# Editing a nanobody against a NusB/RsmB/TIM44 domain-containing protein

The target is the NusB/RsmB/TIM44 domain-containing protein of *Ureaplasma diversum*.

Target sequence: MRTQWQKRVKLFQFSYAFLQNKNDPLKMVENALLHFDFSDEWLKAAEFVIAECDQIINLIKPFLNTNWSWERLSLVDRSLLIAAYAESIIIKTPKDVLIDQTIITAKNFGDAISFQYINAILDRLIK

Starting nanobody, numbered sequentially along the chain: QVQLQESGGGLVQPGGSLRLSCAASGTGSDLKSAGWYRQAPGKERELVASILIFGKTFYAESVEGRFTISRDNVKNTLYLQMNSLKPEDTAMYYCRDYDDGSWGQGTQVTVSS

All structures and binding effects described here come from prediction rather than measurement.

## Isoleucine 53 to phenylalanine, phenylalanine 58 to serine

This variant has far lower predicted affinity than the template, meaning the best design so far, here the starting nanobody. In the template's CDR2, Ile53 lies against target Lys44 and Glu47, while Phe58 covers target Pro25, Leu26 and Ile50. The variant cannot be placed reliably on the target, and alone it does not show which edit is responsible.

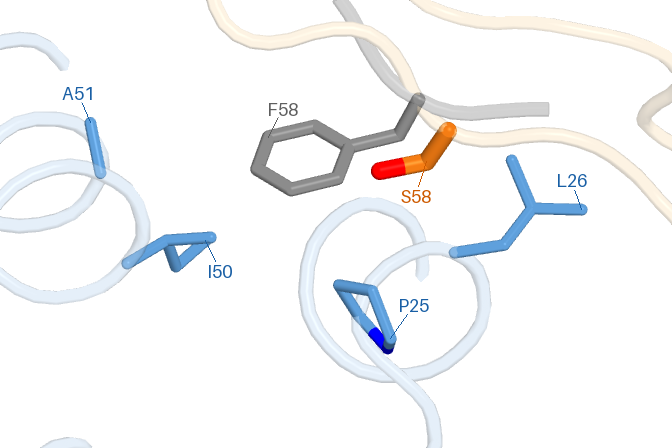
Phenylalanine 58 to serine, with the old side chain gray, the new one orange, and target Pro25, Leu26, Ile50 and Ala51 blue. Only one of the repeated predictions is pictured each time, with dashes for its possible hydrogen bonds; the text counts only contacts that most of the models share.

## Isoleucine 53 to phenylalanine

Given only this edit, the binder is predicted to bind better. Phe53 keeps the contact with target Lys44 and the backbone hydrogen bond to Glu47, though it no longer rests against that glutamate. A flat ring may suit the hydrocarbon stem of the lysine. This variant becomes the template, and it points to Ser58 as the cause of the previous loss.

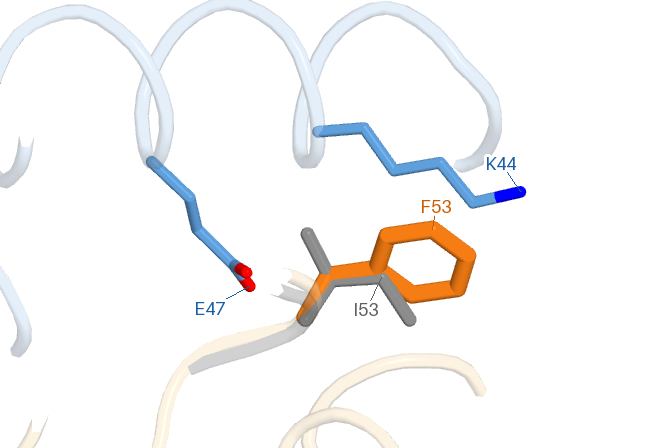
Isoleucine 53 to phenylalanine, beside target Lys44 and Glu47.

## Serine 33 to arginine, tyrosine 59 to glutamate

Together, these edits push predicted binding downward. In CDR1, Arg33 replaces serine's hydrogen bond to target Glu47 with a salt bridge and reaches Leu33 and Leu43. Binder position 59 only grazes target Leu26 either way. Contacts shift elsewhere, with some gained, but binder Leu52, Phe54 and Tyr98 lose target Ile50, Phe48 and Val29, respectively. Arginine's bulk may be responsible, though the pair does not isolate it.

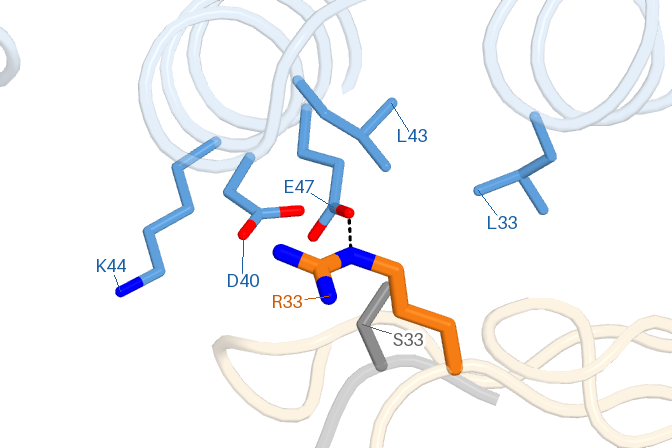
Serine 33 to arginine, among target Leu33, Asp40, Leu43, Lys44 and Glu47.

## Tyrosine 98 to leucine

Predicted affinity for this variant is far below the template's. Tyr98, in CDR3, spans target Val29 and Leu33, whereas leucine reaches only Leu33. Binder Leu52 also loses target Ile50, Phe53 loses its backbone hydrogen bond, and binder Asp99 ends up near the like charge of target Glu47. The tyrosine seems to help seat the whole binder.

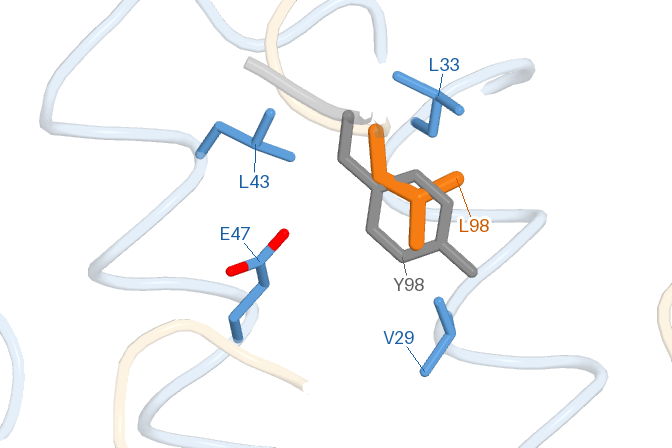
Tyrosine 98 to leucine, facing target Val29, Leu33, Leu43 and Glu47.

## Phenylalanine 53 to histidine

With histidine here, the binder is expected to bind about as well as before. His53 keeps the contact with target Lys44 and the backbone hydrogen bond, and adds packing and a further hydrogen bond with Glu47. Binder Leu52, however, parts from target Ile50, which may offset the gain. Either ring appears acceptable, and the template keeps Phe53.

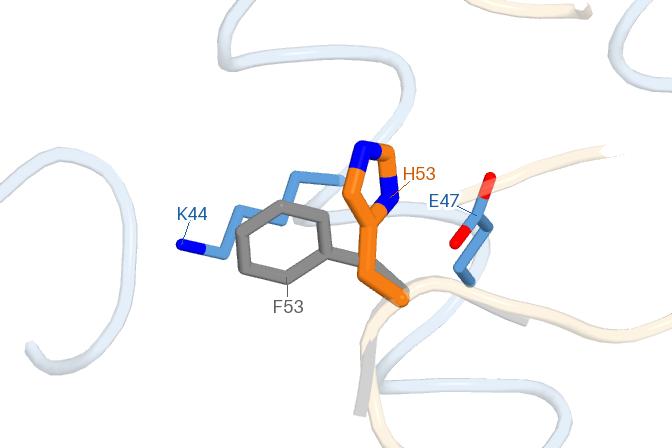
Phenylalanine 53 to histidine, beside target Lys44 and Glu47.

## Phenylalanine 54 to tryptophan

This edit moves predicted binding downward. Binder Phe54 sits against the hydrophobic target residues Phe48 and Ile90. Tryptophan keeps both and extends to Lys44 and Glu47, so the contacts do not explain the decline. Touching more of the target does not guarantee a better fit.

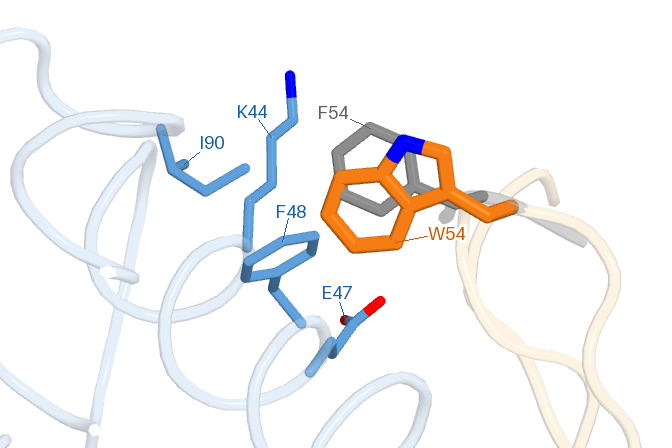
Phenylalanine 54 to tryptophan, with target Lys44, Glu47, Phe48 and Ile90.

## Phenylalanine 58 to glycine, tyrosine 98 to aspartate

This variant's computed affinity is far lower than the template's. The edits remove the rings covering two hydrophobic areas of the target, one around Pro25 and Leu26, the other at Val29 and Leu33. No dependable model of the complex emerges, and the loss cannot be divided between the edits.

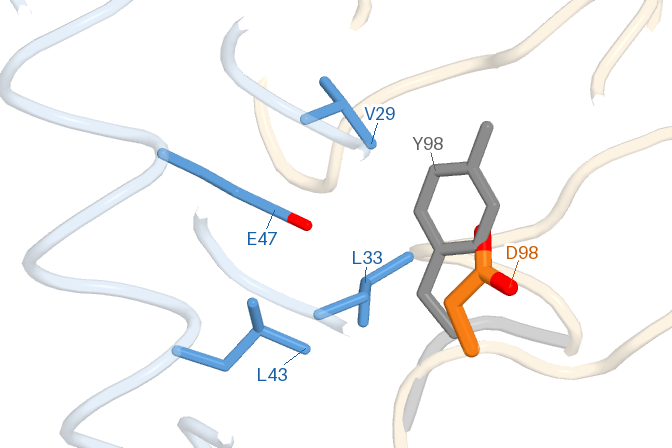
Tyrosine 98 to aspartate, with target Val29, Leu33, Leu43 and Glu47.

## Tyrosine 98 to asparagine

If the binder receives this edit, it is predicted to bind worse. Like leucine, Asn98 keeps target Leu33 and loses Val29, again suggesting that tyrosine's reach matters. The penalty is smaller than with leucine, perhaps because binder Phe53 gains contact with target Leu43 and Glu47, and binder Asp99 hydrogen-bonds to the backbone of target Asp40.

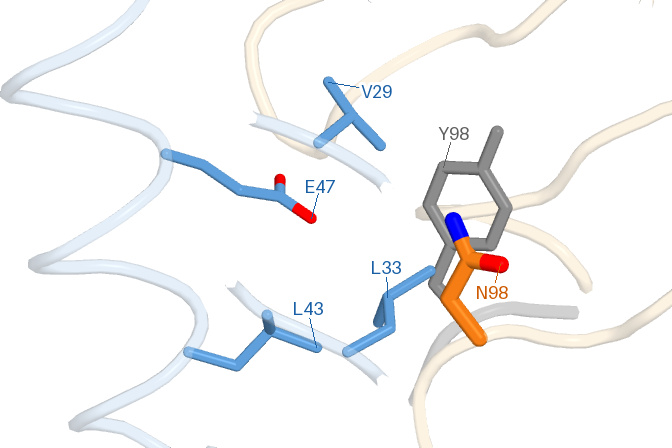
Tyrosine 98 to asparagine, facing target Val29, Leu33, Leu43 and Glu47.

## Phenylalanine 53 to arginine

Arginine here drives modelled binding downward. It still lies along target Lys44, but now brings positive charge next to positive charge. The backbone hydrogen bond to target Glu47 disappears, and binder Asp99 comes close to that same acidic residue. Repulsion and the lost bond plausibly account for the result.

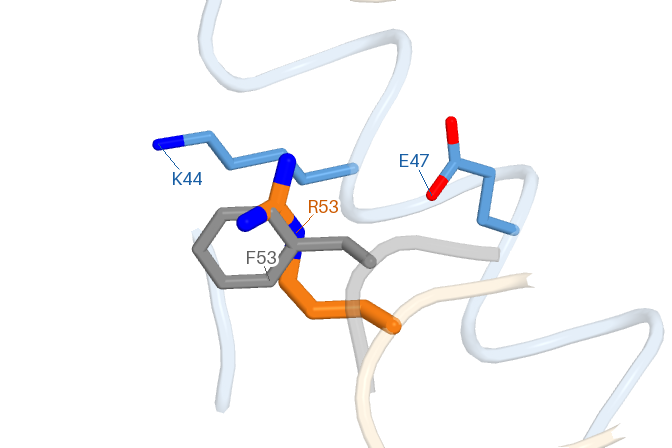
Phenylalanine 53 to arginine, beside target Lys44 and Glu47.

## Serine 33 to lysine

The lysine variant has lower predicted affinity than the template. Lys33 gives up the hydrogen bond to target Glu47 for a salt bridge with Asp40 and contact with Leu33 and Leu43. Binder Leu52 and Phe53 gain contacts in that area too, while CDR2 contacts with target Ile50, Phe48 and Pro25 are lost. As with arginine, a long basic side chain seems to buy its salt bridge by disturbing nearby packing.

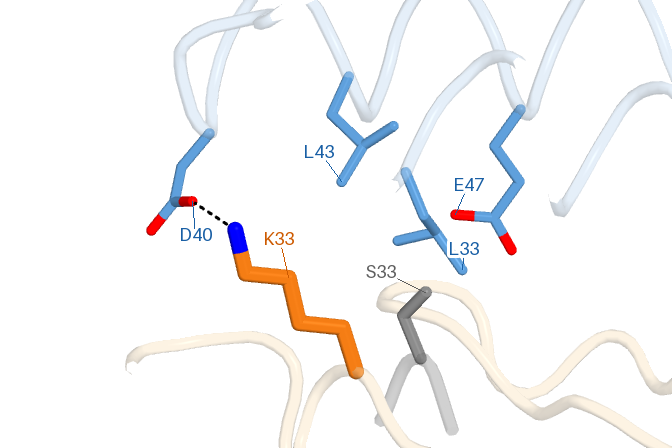
Serine 33 to lysine, among target Leu33, Asp40, Leu43 and Glu47.

## Tyrosine 98 to leucine, aspartate 100 to serine

Given both edits, the binder is expected to bind far worse. Leu98 again loses target Val29, binder Phe53 loses its backbone hydrogen bond, and binder Asp99 approaches target Glu47. Position 100 makes no lasting contact as either residue. Leucine alone gives much the same picture, so the serine offers no evident rescue.

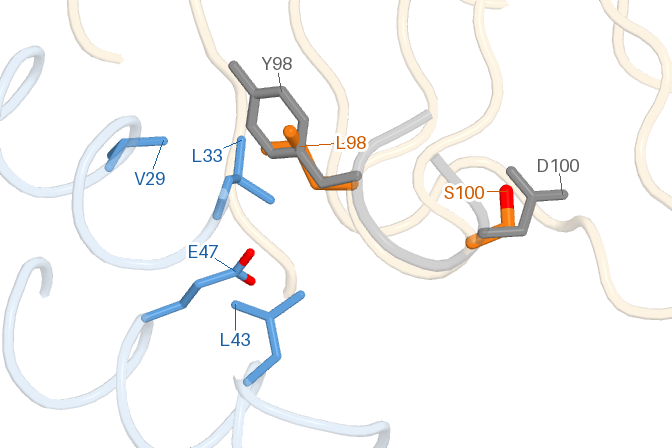
Tyrosine 98 to leucine and aspartate 100 to serine, with target Val29, Leu33, Leu43 and Glu47.

## Phenylalanine 58 to leucine

This edit pushes predicted binding upward. Leu58 keeps target Pro25 but gives up the ring's contacts with Leu26 and Ile50, so the contacts alone do not account for the gain. Set beside the serine result, it suggests that this position needs a hydrophobic side chain, though not necessarily an aromatic one. The template now carries Phe53 and Leu58.

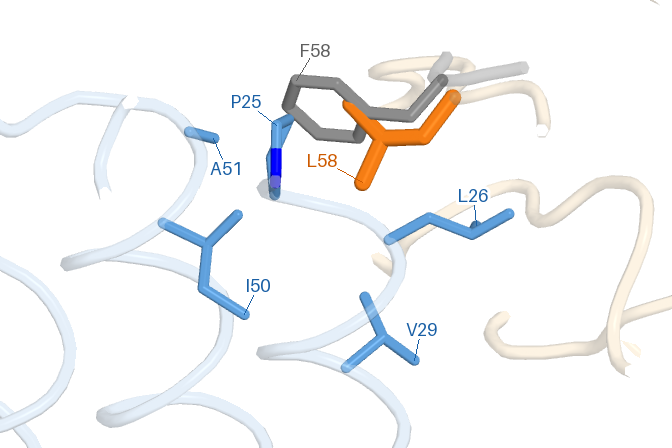
Phenylalanine 58 to leucine, with target Pro25, Leu26, Val29, Ile50 and Ala51.

## Phenylalanine 54 to isoleucine, aspartate 99 to serine

This variant has higher predicted affinity than the template. Binder residue 54 moves from target Phe48 and Ile90 to Ala51 and Glu52, and binder Phe53 settles against target Glu47. Asp99 only brushes target Asp40 and Leu43, and Ser99 makes no persistent contact. The smaller residue at 54 may fit the helix better, or removing a negative charge near an acidic surface may help. Neither edit is tested alone, and both enter the template.

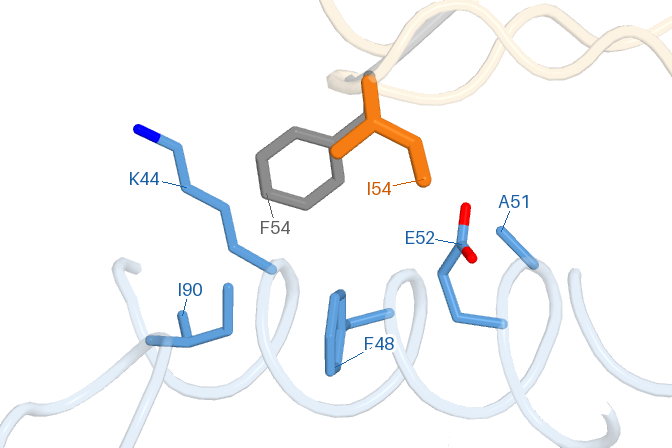
Phenylalanine 54 to isoleucine, with target Lys44, Phe48, Ala51, Glu52 and Ile90.

## Leucine 31 to glycine

With this edit, the binder is predicted to bind much as the template does. Neither side chain nor backbone at this CDR1 position engages the target consistently, before or after. Neighbouring binder Asp30 gains a salt bridge to target Lys44 without clear benefit, possibly because water competes for the pair. Leu31 stays.

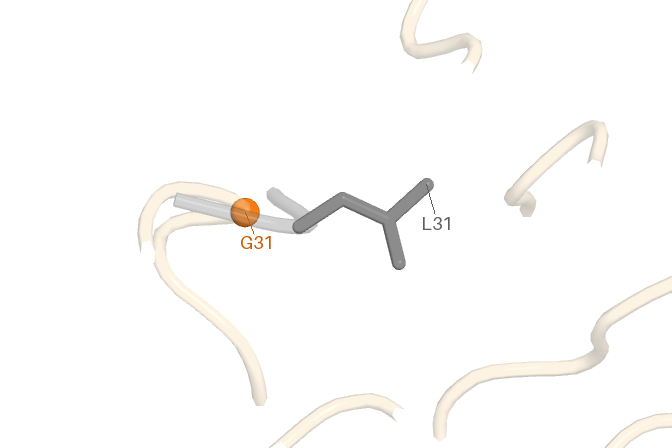
Leucine 31 to glycine, with no target residue near enough to be drawn.

## Tyrosine 98 to leucine in the updated template

Here the edit sends predicted binding sharply downward. Leu98 only skims target Val29, Leu33 and Leu43, and binder Leu47 loses Val29. New contacts from binder Leu52, Lys56 and Leu58 do not compensate. The preference for tyrosine thus survives the edits made around it.

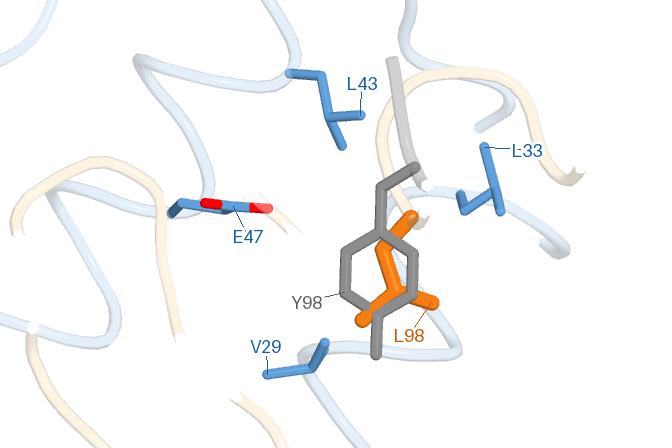
Tyrosine 98 to leucine, near target Val29, Leu33, Leu43 and Glu47.

## Lysine 32 to asparagine

The variant and the template have similar computed affinity. Binder position 32 has no sustained contact with the target as lysine or asparagine, which probably explains why losing its charge matters little. The edit is not carried forward.

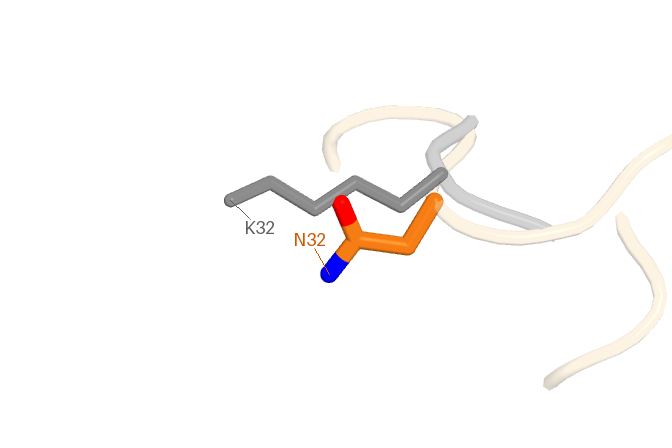
Lysine 32 to asparagine, with no target residue close enough to show.

## Leucine 58 to aspartate, tyrosine 98 to glutamate

If the binder takes both edits, it is predicted to bind far worse. Carboxylates replace the side chains that meet target Pro25, Val29 and Leu33, and the binder's placement becomes uncertain. Burying charge against nonpolar surfaces is generally costly and is a likely cause, although each edit's share is unknown.

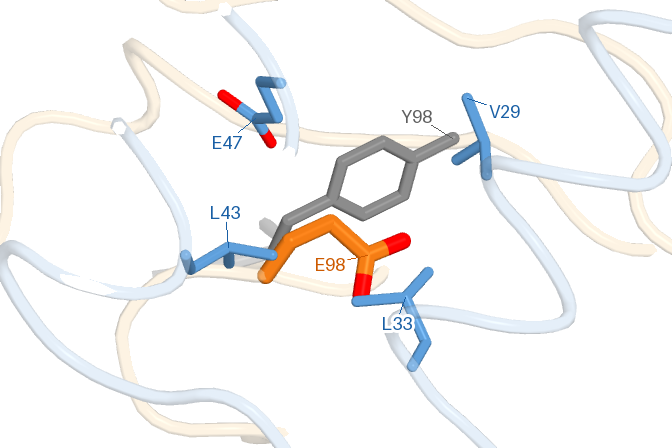
Tyrosine 98 to glutamate, with target Val29, Leu33, Leu43 and Glu47.

## Leucine 52 to valine

This edit pushes modelled binding steeply downward. Binder Leu52 touches target Glu47 and Ile50, whereas valine, one carbon shorter and branched nearer the backbone, retains only Glu47. It may leave a hydrophobic gap. The lost contact is probably not the whole explanation, since the His53 variant also loses it at little predicted cost.

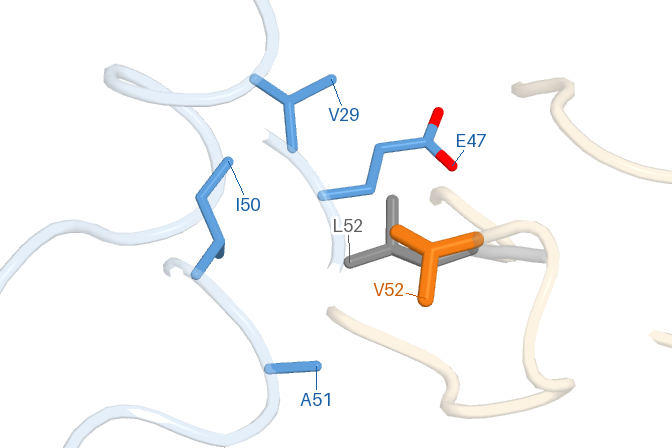
Leucine 52 to valine, among target Val29, Glu47, Ile50 and Ala51.

## Tyrosine 59 to glutamate

Predicted affinity for this variant is about level with the template's. Either residue makes only glancing contact with target Leu26, and binder Leu58 gains contact with that leucine to no clear effect. Tyr59 stays. This tolerance suggests that Arg33 causes the loss in the earlier paired variant, although the templates differ.

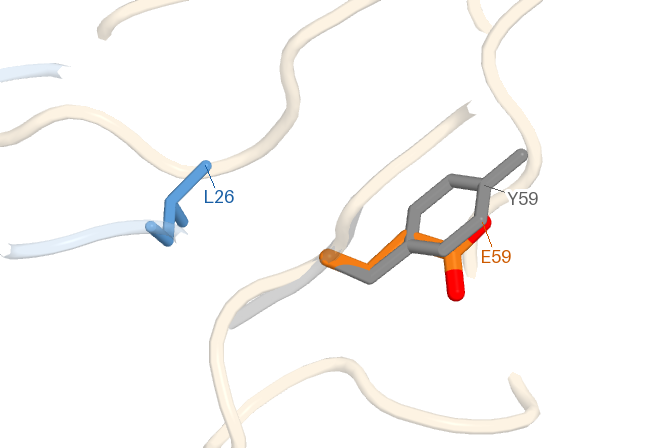
Tyrosine 59 to glutamate, beside target Leu26.

## The resulting design and what the target wants

The best design overall carries isoleucine 53 to phenylalanine, phenylalanine 54 to isoleucine, phenylalanine 58 to leucine and aspartate 99 to serine. Its predicted binding is far better than that of the starting nanobody, and its interface is modelled with confidence.

Final sequence: QVQLQESGGGLVQPGGSLRLSCAASGTGSDLKSAGWYRQAPGKERELVASILFIGKTLYAESVEGRFTISRDNVKNTLYLQMNSLKPEDTAMYYCRDYSDGSWGQGTQVTVSS

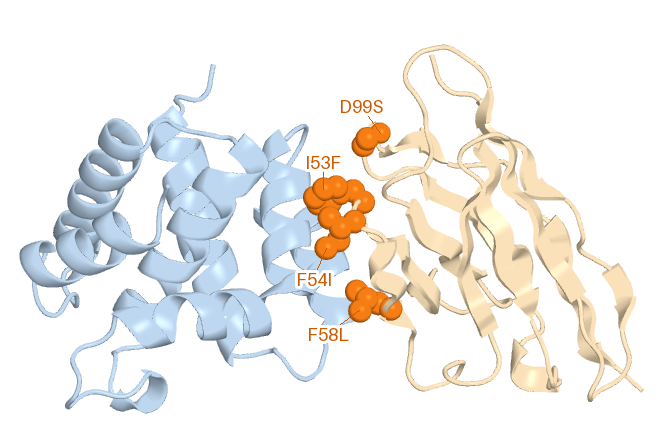
The whole final complex, with the target pale blue, the binder pale orange and the side chains that differ from the start as orange spheres.

The target offers a helical surface on which hydrophobic residues lie beside charged ones. The predictions most strongly favor keeping binder Tyr98 across target Val29 and Leu33, and binder Leu52 against target Glu47 and Ile50. They also favor a hydrophobic residue at 58 by target Pro25, with leucine ahead of phenylalanine, and a ring at 53 along target Lys44. Target Glu47 is well served by hydrogen bonds from the small binder Ser33 and the backbone of residue 53. Ile54 and Ser99 are favored as a pair.

The binder's framework also takes part, with Leu47 against target Leu26, Val29 and Glu30, and Tyr37 hydrogen-bonded to Glu30, while Lys56 of CDR2 meets target Ala51. No variant tests these positions. Binder positions 31, 32 and 59 tolerate the single edits tried.

The predictions disfavor smaller side chains at 52 or 98, polar or acidic replacements over the hydrophobic areas, long basic residues at 33, arginine at 53 and tryptophan at 54. On this surface they reward side chains of the right size and polarity more consistently than added salt bridges or extra contacts.